# Shaping a nanobody against a Nostocales transcriptional regulator

The target is a transcriptional regulator from Nostocales, possibly a single domain of it: MPKKFTRHTPADHSSQCLQYLKRCGGSARLCNISFGLSVVQTLVNRKLVKVSNKGAGFYVELEELIS

The starting nanobody, numbered sequentially along its chain: QVQLQESGGGLVQAGGSLRLSCAASGNISSFHGLGWYRQAPGKERELVASIILGTAIYYADSVKGRFTISRDNAKNTVYLQMNSLKPEDTAVYYCAALESDPITFRSPDDIPYDYWGQGTQVTVSS

Predicted starting complex, target first:
């Protein structure tokens, strides 16, 4: 019954990370995200966020859905 | 344990081109970061180019417009295409990969890469 995690995993925390980004207005600095890179990578692979280098650092931004 | 092996170095005249390859023993799509570093004699190792999370690309100012980083996931290989080579590009070039899951790095220069290749020599003659 392994409910204890010592760090975030992609499957457990992807929706939490998305909610955090939404609370930040859709964008946050990568260094301010408390989720691991594996969670962010999962969101990039699912095309829900993108990561860019904006001179002052890396940013994670919500992808808009194409309507 | 992931192993990285660089190849494609050599002697080339200024203005010439080389393509470096870095073959990985693991699946490179699982790495959060991939990068190329170089170190010239008597100098500190410097970041040349990187790909973070498959989408965020960085180039050092000294190589912008001349070098291109890319990867081929099917071949588990990272490339550095080097064009318009200059004598100051002479160095040992190292491939690096990030597999661990750090959450504290802020810029391309402070990524704590887990694996490093042995290096390949690039010598650019004038």
């Amino acid at each position: 019954m392994p409910k204890k995690f010592t760090r975030h995993t992609p499957a457990d925390h992807s929706s939490q990370c998305l909610q955090y980004l939404k609370r930040c207005g859709g964008s946050a600095r990568l260094c301010n995200i408390s989720f691991g890179l594996s969670v962010v990578q999962t969101l990039v692979n699912r095309k829900l966020v993108k990561v860019s280098n904006k001179g002052a650092g890396f940013y994670v931004e919500l992808e808009e859905l194409i309507s | 344990q992931v192993q990285l092996q660089e190849s494609g170095g050599g002697l080339v005249q200024a203005g010439g081109s080389l393509r470096l390859s870095c073959a990985a023993s693991g699946n490179i799509s699982s790495f959060h970061g991939l990068g190329w570093y170089r170190q010239a004699p008597g100098k500190e190792r410097e970041l040349v180019a990187s790909i973070i999370l498959g989408t965020a690309i960085y180039y050092a100012d000294s190589v912008k417009g001349r070098f291109t980083i890319s990867r081929d996931n099917a071949k588990n290989t990272v490339y550095l295409q080097m064009n318009s080579l200059k004598p100051e590009d002479t160095a040992v070039y190292y491939c690096a990969a990030l597999e661990s899951d750090p959450i504290t790095f802020r810029s391309p220069d402070d990524i704590p890469y887990d694996y490093w290749g042995q290096g390949t020599q690039v010598t650019v003659s004038s």

All structures and binding outcomes here are computed predictions, not measurements.

## CDR3 and CDR2 around the target's F58 and V51

Round 1 models S107->T in the binder's CDR3, and it appears to leave binding unaffected. Serine only grazes the target's F58, and threonine's extra methyl adds just a brush with the target's A56. Elsewhere the loop loses some packing on target S34 and S38. The starting design remains the reference, the best so far.

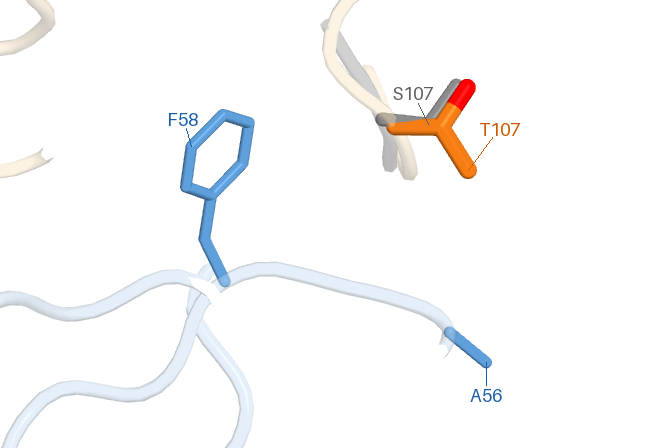
S107->T beside target A56 and F58, with the old side chain in gray, the new one in orange and target residues in blue. In every panel, a dashed line is a polar contact in that particular model; the description keeps to bonds found in a majority of the models.

Round 2 puts L53->K on the binder: predicted binding is down against the reference. This CDR2 leucine nestles among the target's L37, V40, Q41 and V51, while the lysine variant has no reliable placement. A charge is probably costly to bury in such a greasy patch, and leucine stays.

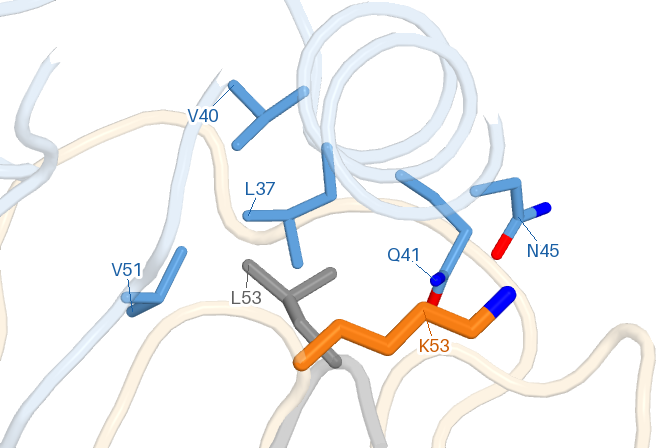
L53->K, overlaid on the earlier pose, with target L37, V40, Q41, N45 and V51.

In round 3, I52->L, I57->Y and T104->S together seem favorable to predicted binding, and the variant becomes the reference. Binder position 52 still rests on target F58, 57 still skims target N53, and 104 gives up a faint contact with target C31. The binder's I111 now also meets F58. Fuller cover of that aromatic ring may explain the gain, though no single change can claim it.

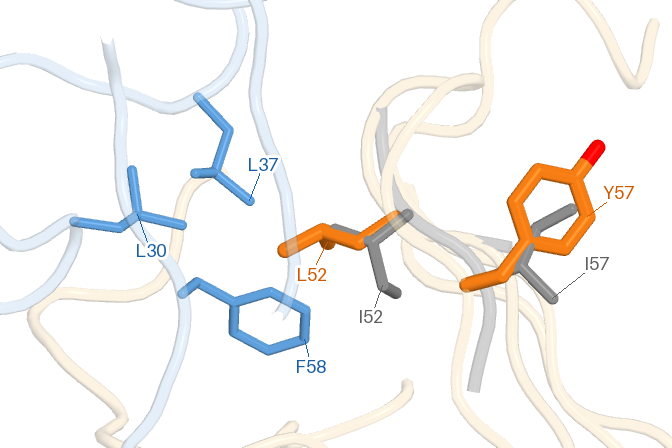
I52->L and I57->Y with target L30, L37 and F58.

Round 4's variant, Y57->N with Y58->R and I111->V, is one to drop: it is predicted to bind far worse. The two binder tyrosines lie lightly against target N53, and I111 leans on target F58. Valine might be too short to reach the ring, but with no trustworthy pose and three changes at once, the cause stays open.

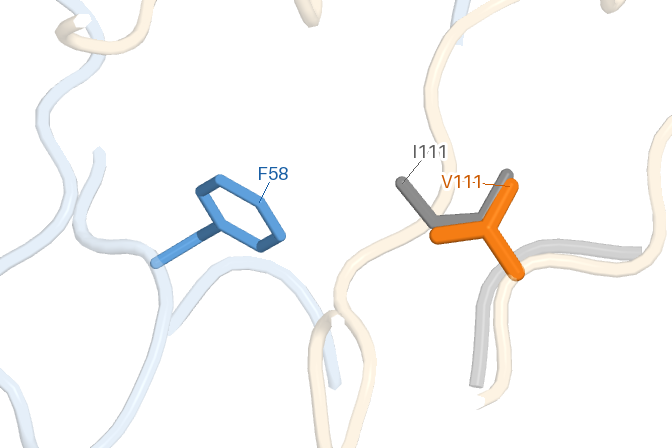
I111->V, overlaid on the earlier pose, with target F58.

## CDR1 and CDR2 along the target's L37 to Q41 helix

Round 5 models L53->H, T55->I and Y57->F, which appear to impair binding severely. In the reference, the binder's L53 fills its nonpolar patch, T55 hydrogen-bonds to the backbone of target V51, and Y57 grazes target N53. The variant cannot be placed with confidence. Histidine's polarity and the loss of threonine's hydroxyl are both plausible causes.

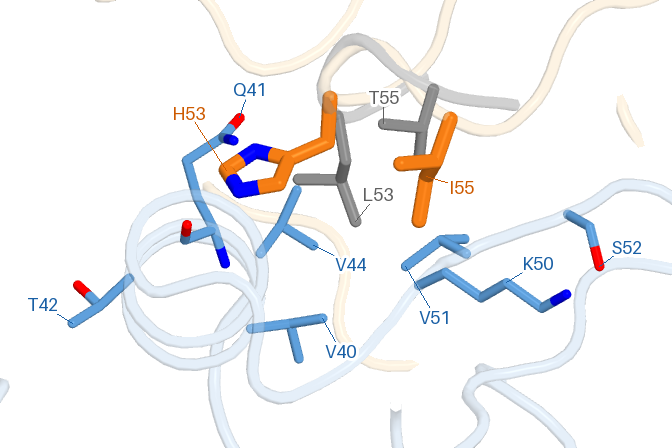
L53->H and T55->I, overlaid on the earlier pose, with target residues including V40, Q41 and V51.

Round 6 puts H32->Y on the binder: predicted binding is up, and the change carries forward. The CDR1 histidine lies against the target's L37 and S38. Tyrosine keeps both and also reaches Q41, so the longer side chain probably helps by covering more of the helix, even as binder D101 loses its packing on target G36.

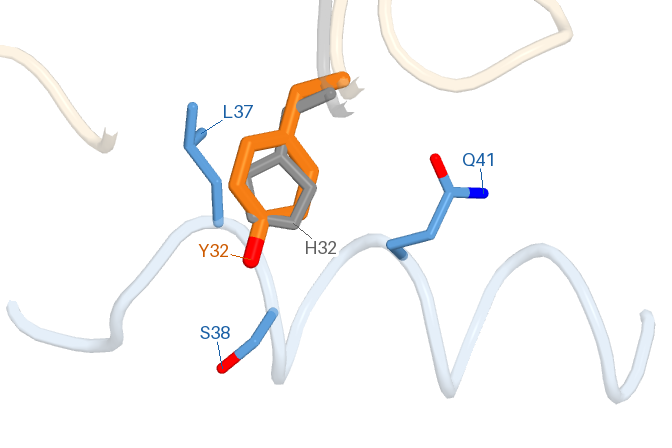
H32->Y with target L37, S38 and Q41.

In round 7, L53->I, R106->H and S107->H seem strongly unfavorable to predicted binding. Binder L53 touches target L30 as well as its earlier partners, R106 sits near the like-charged target R29, and S107 skims target F58. No dependable pose emerges for the variant. Isoleucine branches closer to the backbone and may fit the patch poorly, but either histidine could also be responsible.

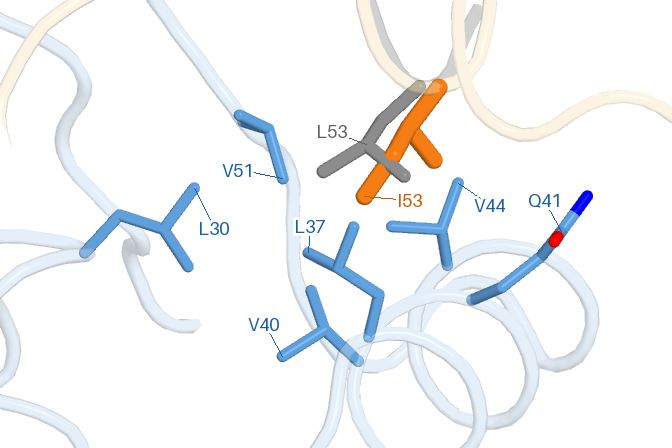
L53->I with target L30, L37, V40, Q41, V44 and V51.

Round 8's variant, L53->F with G54->L and Y58->A, is a drop, with far weaker binding expected. It enlarges the well-surrounded binder L53, adds a side chain where G54 brushes target Q41, and removes a ring near target N53. Crowding against the helix is a reasonable guess, though the variant's placement is too uncertain to confirm it.

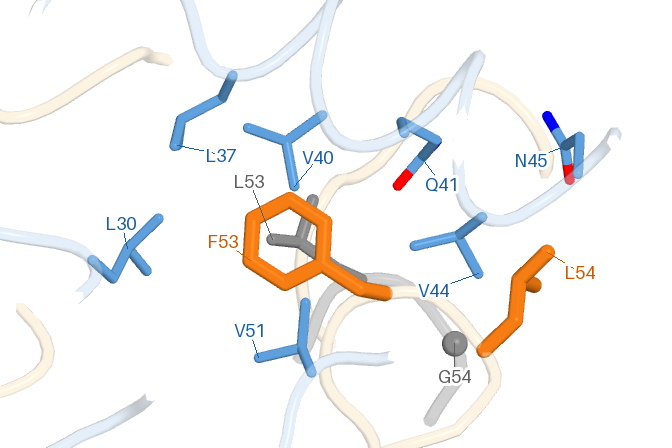
L53->F and G54->L with target residues including L37, V40, Q41 and V44.

Round 9 models Y32->H, L52->I and Y57->I, and they appear to impair binding greatly. All three restore starting residues. Binder positions 52 and 57 keep their partners, but 32 no longer reaches target Q41, and binder T55 and A56 lose their hydrogen bonds to the backbone of target V51. Binder D101 regains hydrogen bonds to target S38, apparently without making up the difference. The result suggests that T104->S alone does not account for the gains so far.

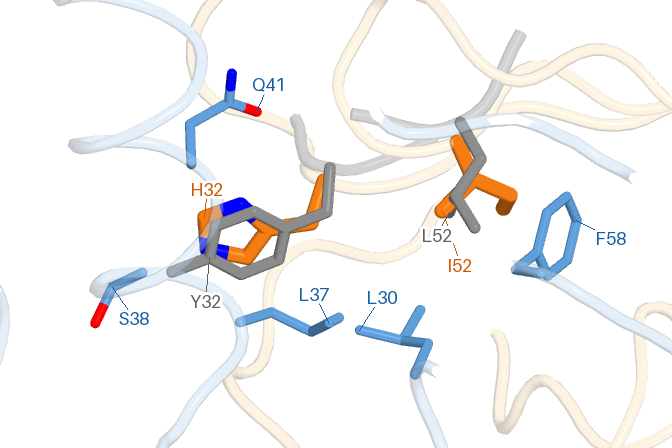
Y32->H and L52->I with target L30, L37, S38, Q41 and F58.

Round 10 puts Y32->F, L53->P and R106->K on the binder: predicted binding is sharply down. Binder Y32 and L53 both hold the target helix in the reference, and the variant finds no convincing pose. Phenylalanine keeps a ring and lysine keeps the charge near target R29. Proline, which shortens the side chain and constrains the backbone, is the most drastic change, though it is not tested alone.

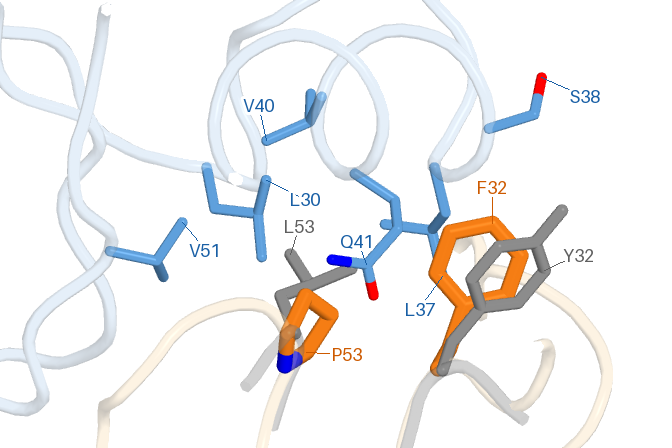
L53->P and Y32->F, overlaid on the earlier pose, with target residues including L37, S38, Q41 and V51.

## The CDR3 loop and its neighbors

In round 11, S107->W seems unfavorable to predicted binding. Where serine grazes target F58, tryptophan presses against the target's A56 and G57. Binder D101 and R106 gain packing too, but binder P108 loses its contact with target N53. The bulky ring may disturb how the loop sits, so added contact need not mean a better fit.

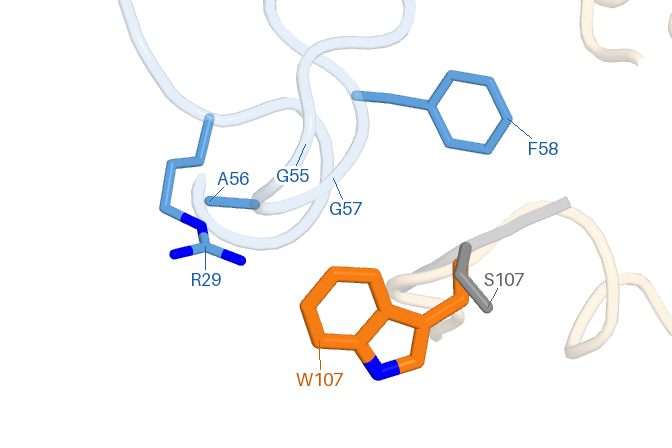
S107->W with target R29, G55, A56, G57 and F58.

Round 12's P102->I variant is a keeper, predicted to bind better, and becomes the reference. Both side chains only skim target L37, so direct contact does not explain the gain. Next door, binder D101 trades packing on target L37 for G36 and gains hydrogen bonds to the backbone of L37 and S38, while binder A56 loses its backbone bond to target V51. Removing the rigid proline may let the loop settle against the start of the helix.

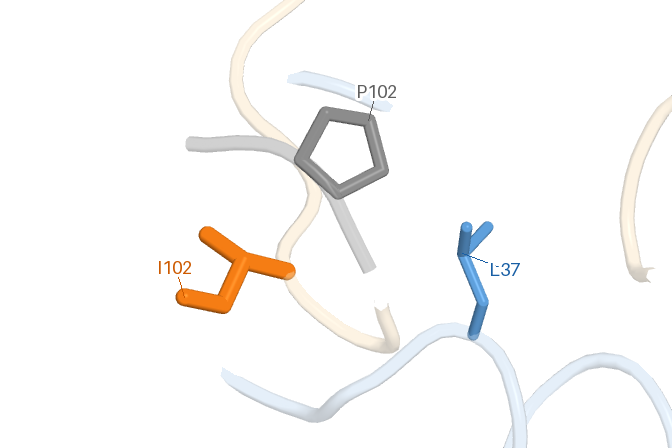
P102->I with target L37.

Round 13 models Y32->T, D101->Y and F105->L, which appear to impair binding heavily. The changes remove the binder's ring on the helix, the aspartate bonded to target L37 and S38, and the ring among target L30, L37 and F58. No reliable pose remains. Aspartate suits the exposed backbone NH groups at the start of a helix, so its loss may matter, but the three effects cannot be separated.

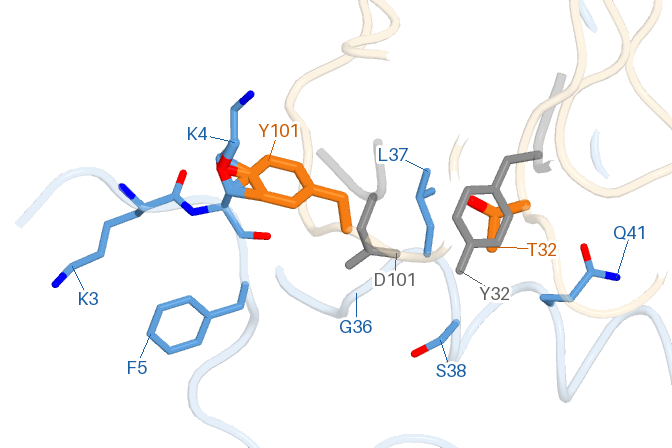
D101->Y and Y32->T with target residues including G36, L37, S38 and Q41.

Round 14 puts L53->W, L98->V and R106->Q on the binder: computed binding falls far below the reference. Beforehand, binder L53 occupies its patch, L98 brushes target L37, and R106 touches target C31 while bonding backbone to backbone with target F58. The variant's position is unresolved. Tryptophan may be too large for the leucine site, although the other changes could contribute.

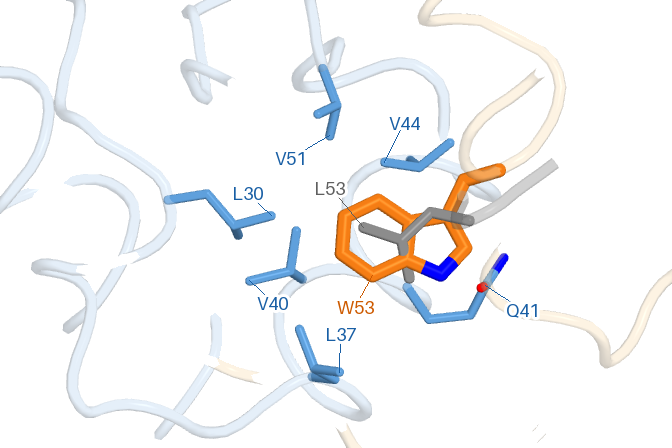
L53->W with target L30, L37, V40, Q41, V44 and V51.

In round 15, R106->S seems inconsequential for predicted binding, so arginine stays. Serine removes the positive charge near target R29 while keeping the contact with target C31 and the backbone hydrogen bond to target F58. This suggests that neither the long side chain nor its charge matters much here.

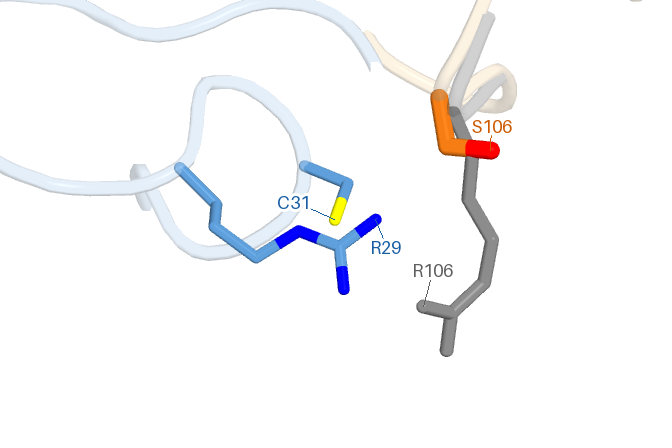
R106->S with target R29 and C31.

Round 16's variant, S107->T on the current reference, brings no predicted gain or loss and is set aside. Serine lightly touches the target's G57 and F58, and threonine adds an equally faint touch on target A56. As in round 1, a small side chain seems to be tolerated here without contributing much.

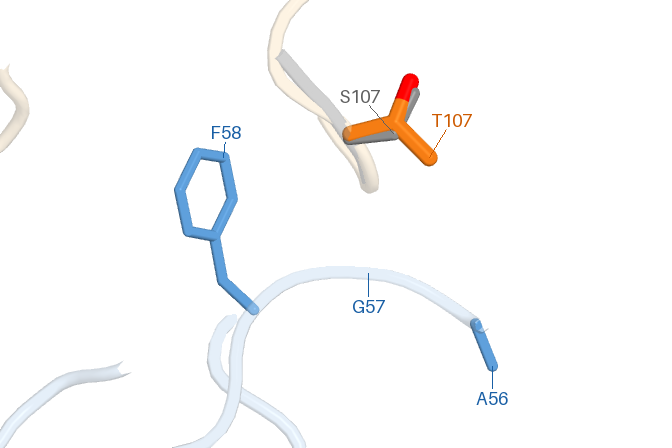
S107->T with target A56, G57 and F58.

Round 17 models P108->G, and it appears to impair binding. Proline sits against the target's N53 and F58, whereas glycine only grazes G57 and F58. The binder shifts, gaining contacts through I102 and I103 but losing others, including that of its L53 with target V51. Proline probably supplies both packing surface and stiffness at this point in the loop.

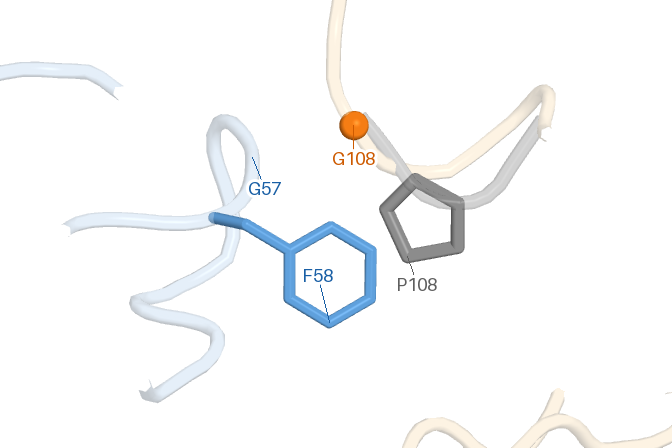
P108->G, with the earlier binder overlaid on the new pose, beside target G57 and F58.

Round 18 puts Y57->K, Y58->D and F105->W on the binder: predicted binding is down. Binder K57 has no steady partner, D58 gains a hydrogen bond to target N53, and W105 meets the same target L30, L37 and F58 as phenylalanine. Elsewhere, packing on target S52 and I33 slips, and binder R106 loses its backbone bond to F58. The larger ring may displace the loop, or the tyrosines may be missed.

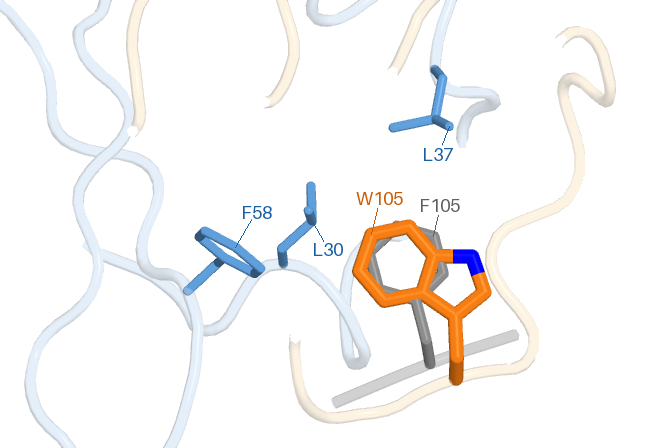
F105->W with target L30, L37 and F58.

In round 19, E99->S seems to make no difference to predicted binding, and glutamate stays. Neither residue makes lasting contact with the target, which probably explains why removing this CDR3 charge has so little effect.

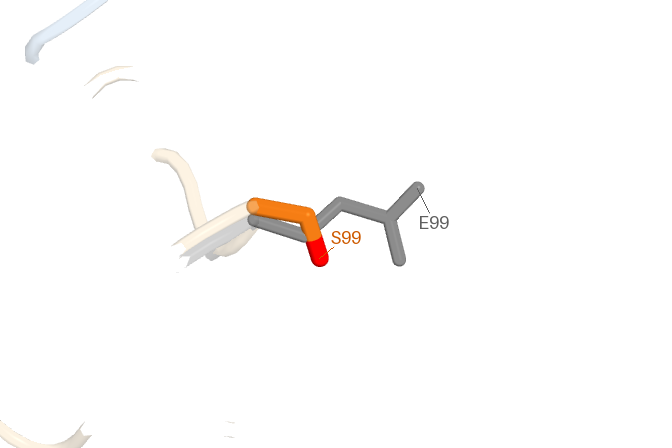
E99->S, with no target residue near enough to draw.

## The whole interface

The best design is the reference from round 12, carrying H32->Y, I52->L, I57->Y, P102->I and T104->S. It is predicted to bind far better than the start, with a confidently modeled interface.

Its sequence: QVQLQESGGGLVQAGGSLRLSCAASGNISSFYGLGWYRQAPGKERELVASILLGTAYYYADSVKGRFTISRDNAKNTVYLQMNSLKPEDTAVYYCAALESDIISFRSPDDIPYDYWGQGTQVTVSS

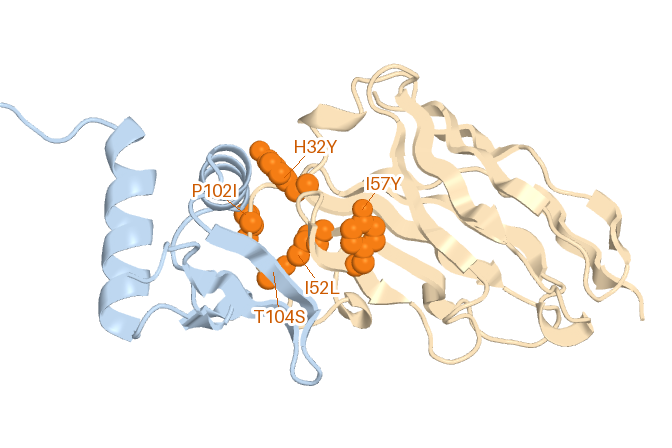
The final complex, with the target in pale blue, the binder in pale orange and side chains that differ from the start as orange spheres.

The predictions favor a binder that covers the target's L37 to Q41 helix and surrounds its F58 with nonpolar side chains. On the helix, they prefer tyrosine to histidine at binder position 32, and leucine at 53. Every variant that replaces this leucine fares worse, although only lysine is tested alone. Around target F58, the binder's L52, A56, F105, P108 and I111 form the cover, with the proline supported by a change of its own.

At the start of the helix, the favored binder has a hydrogen-bonding aspartate at 101, isoleucine in place of proline at 102, and a nonpolar I103 against target L30, I33 and L37. Binder positions 99 and 106 accept serine, and 107 accepts threonine. The predictions argue against lysine at 53, tryptophan at 107 and glycine at 108, and against replacing Y32, D101 and F105 together.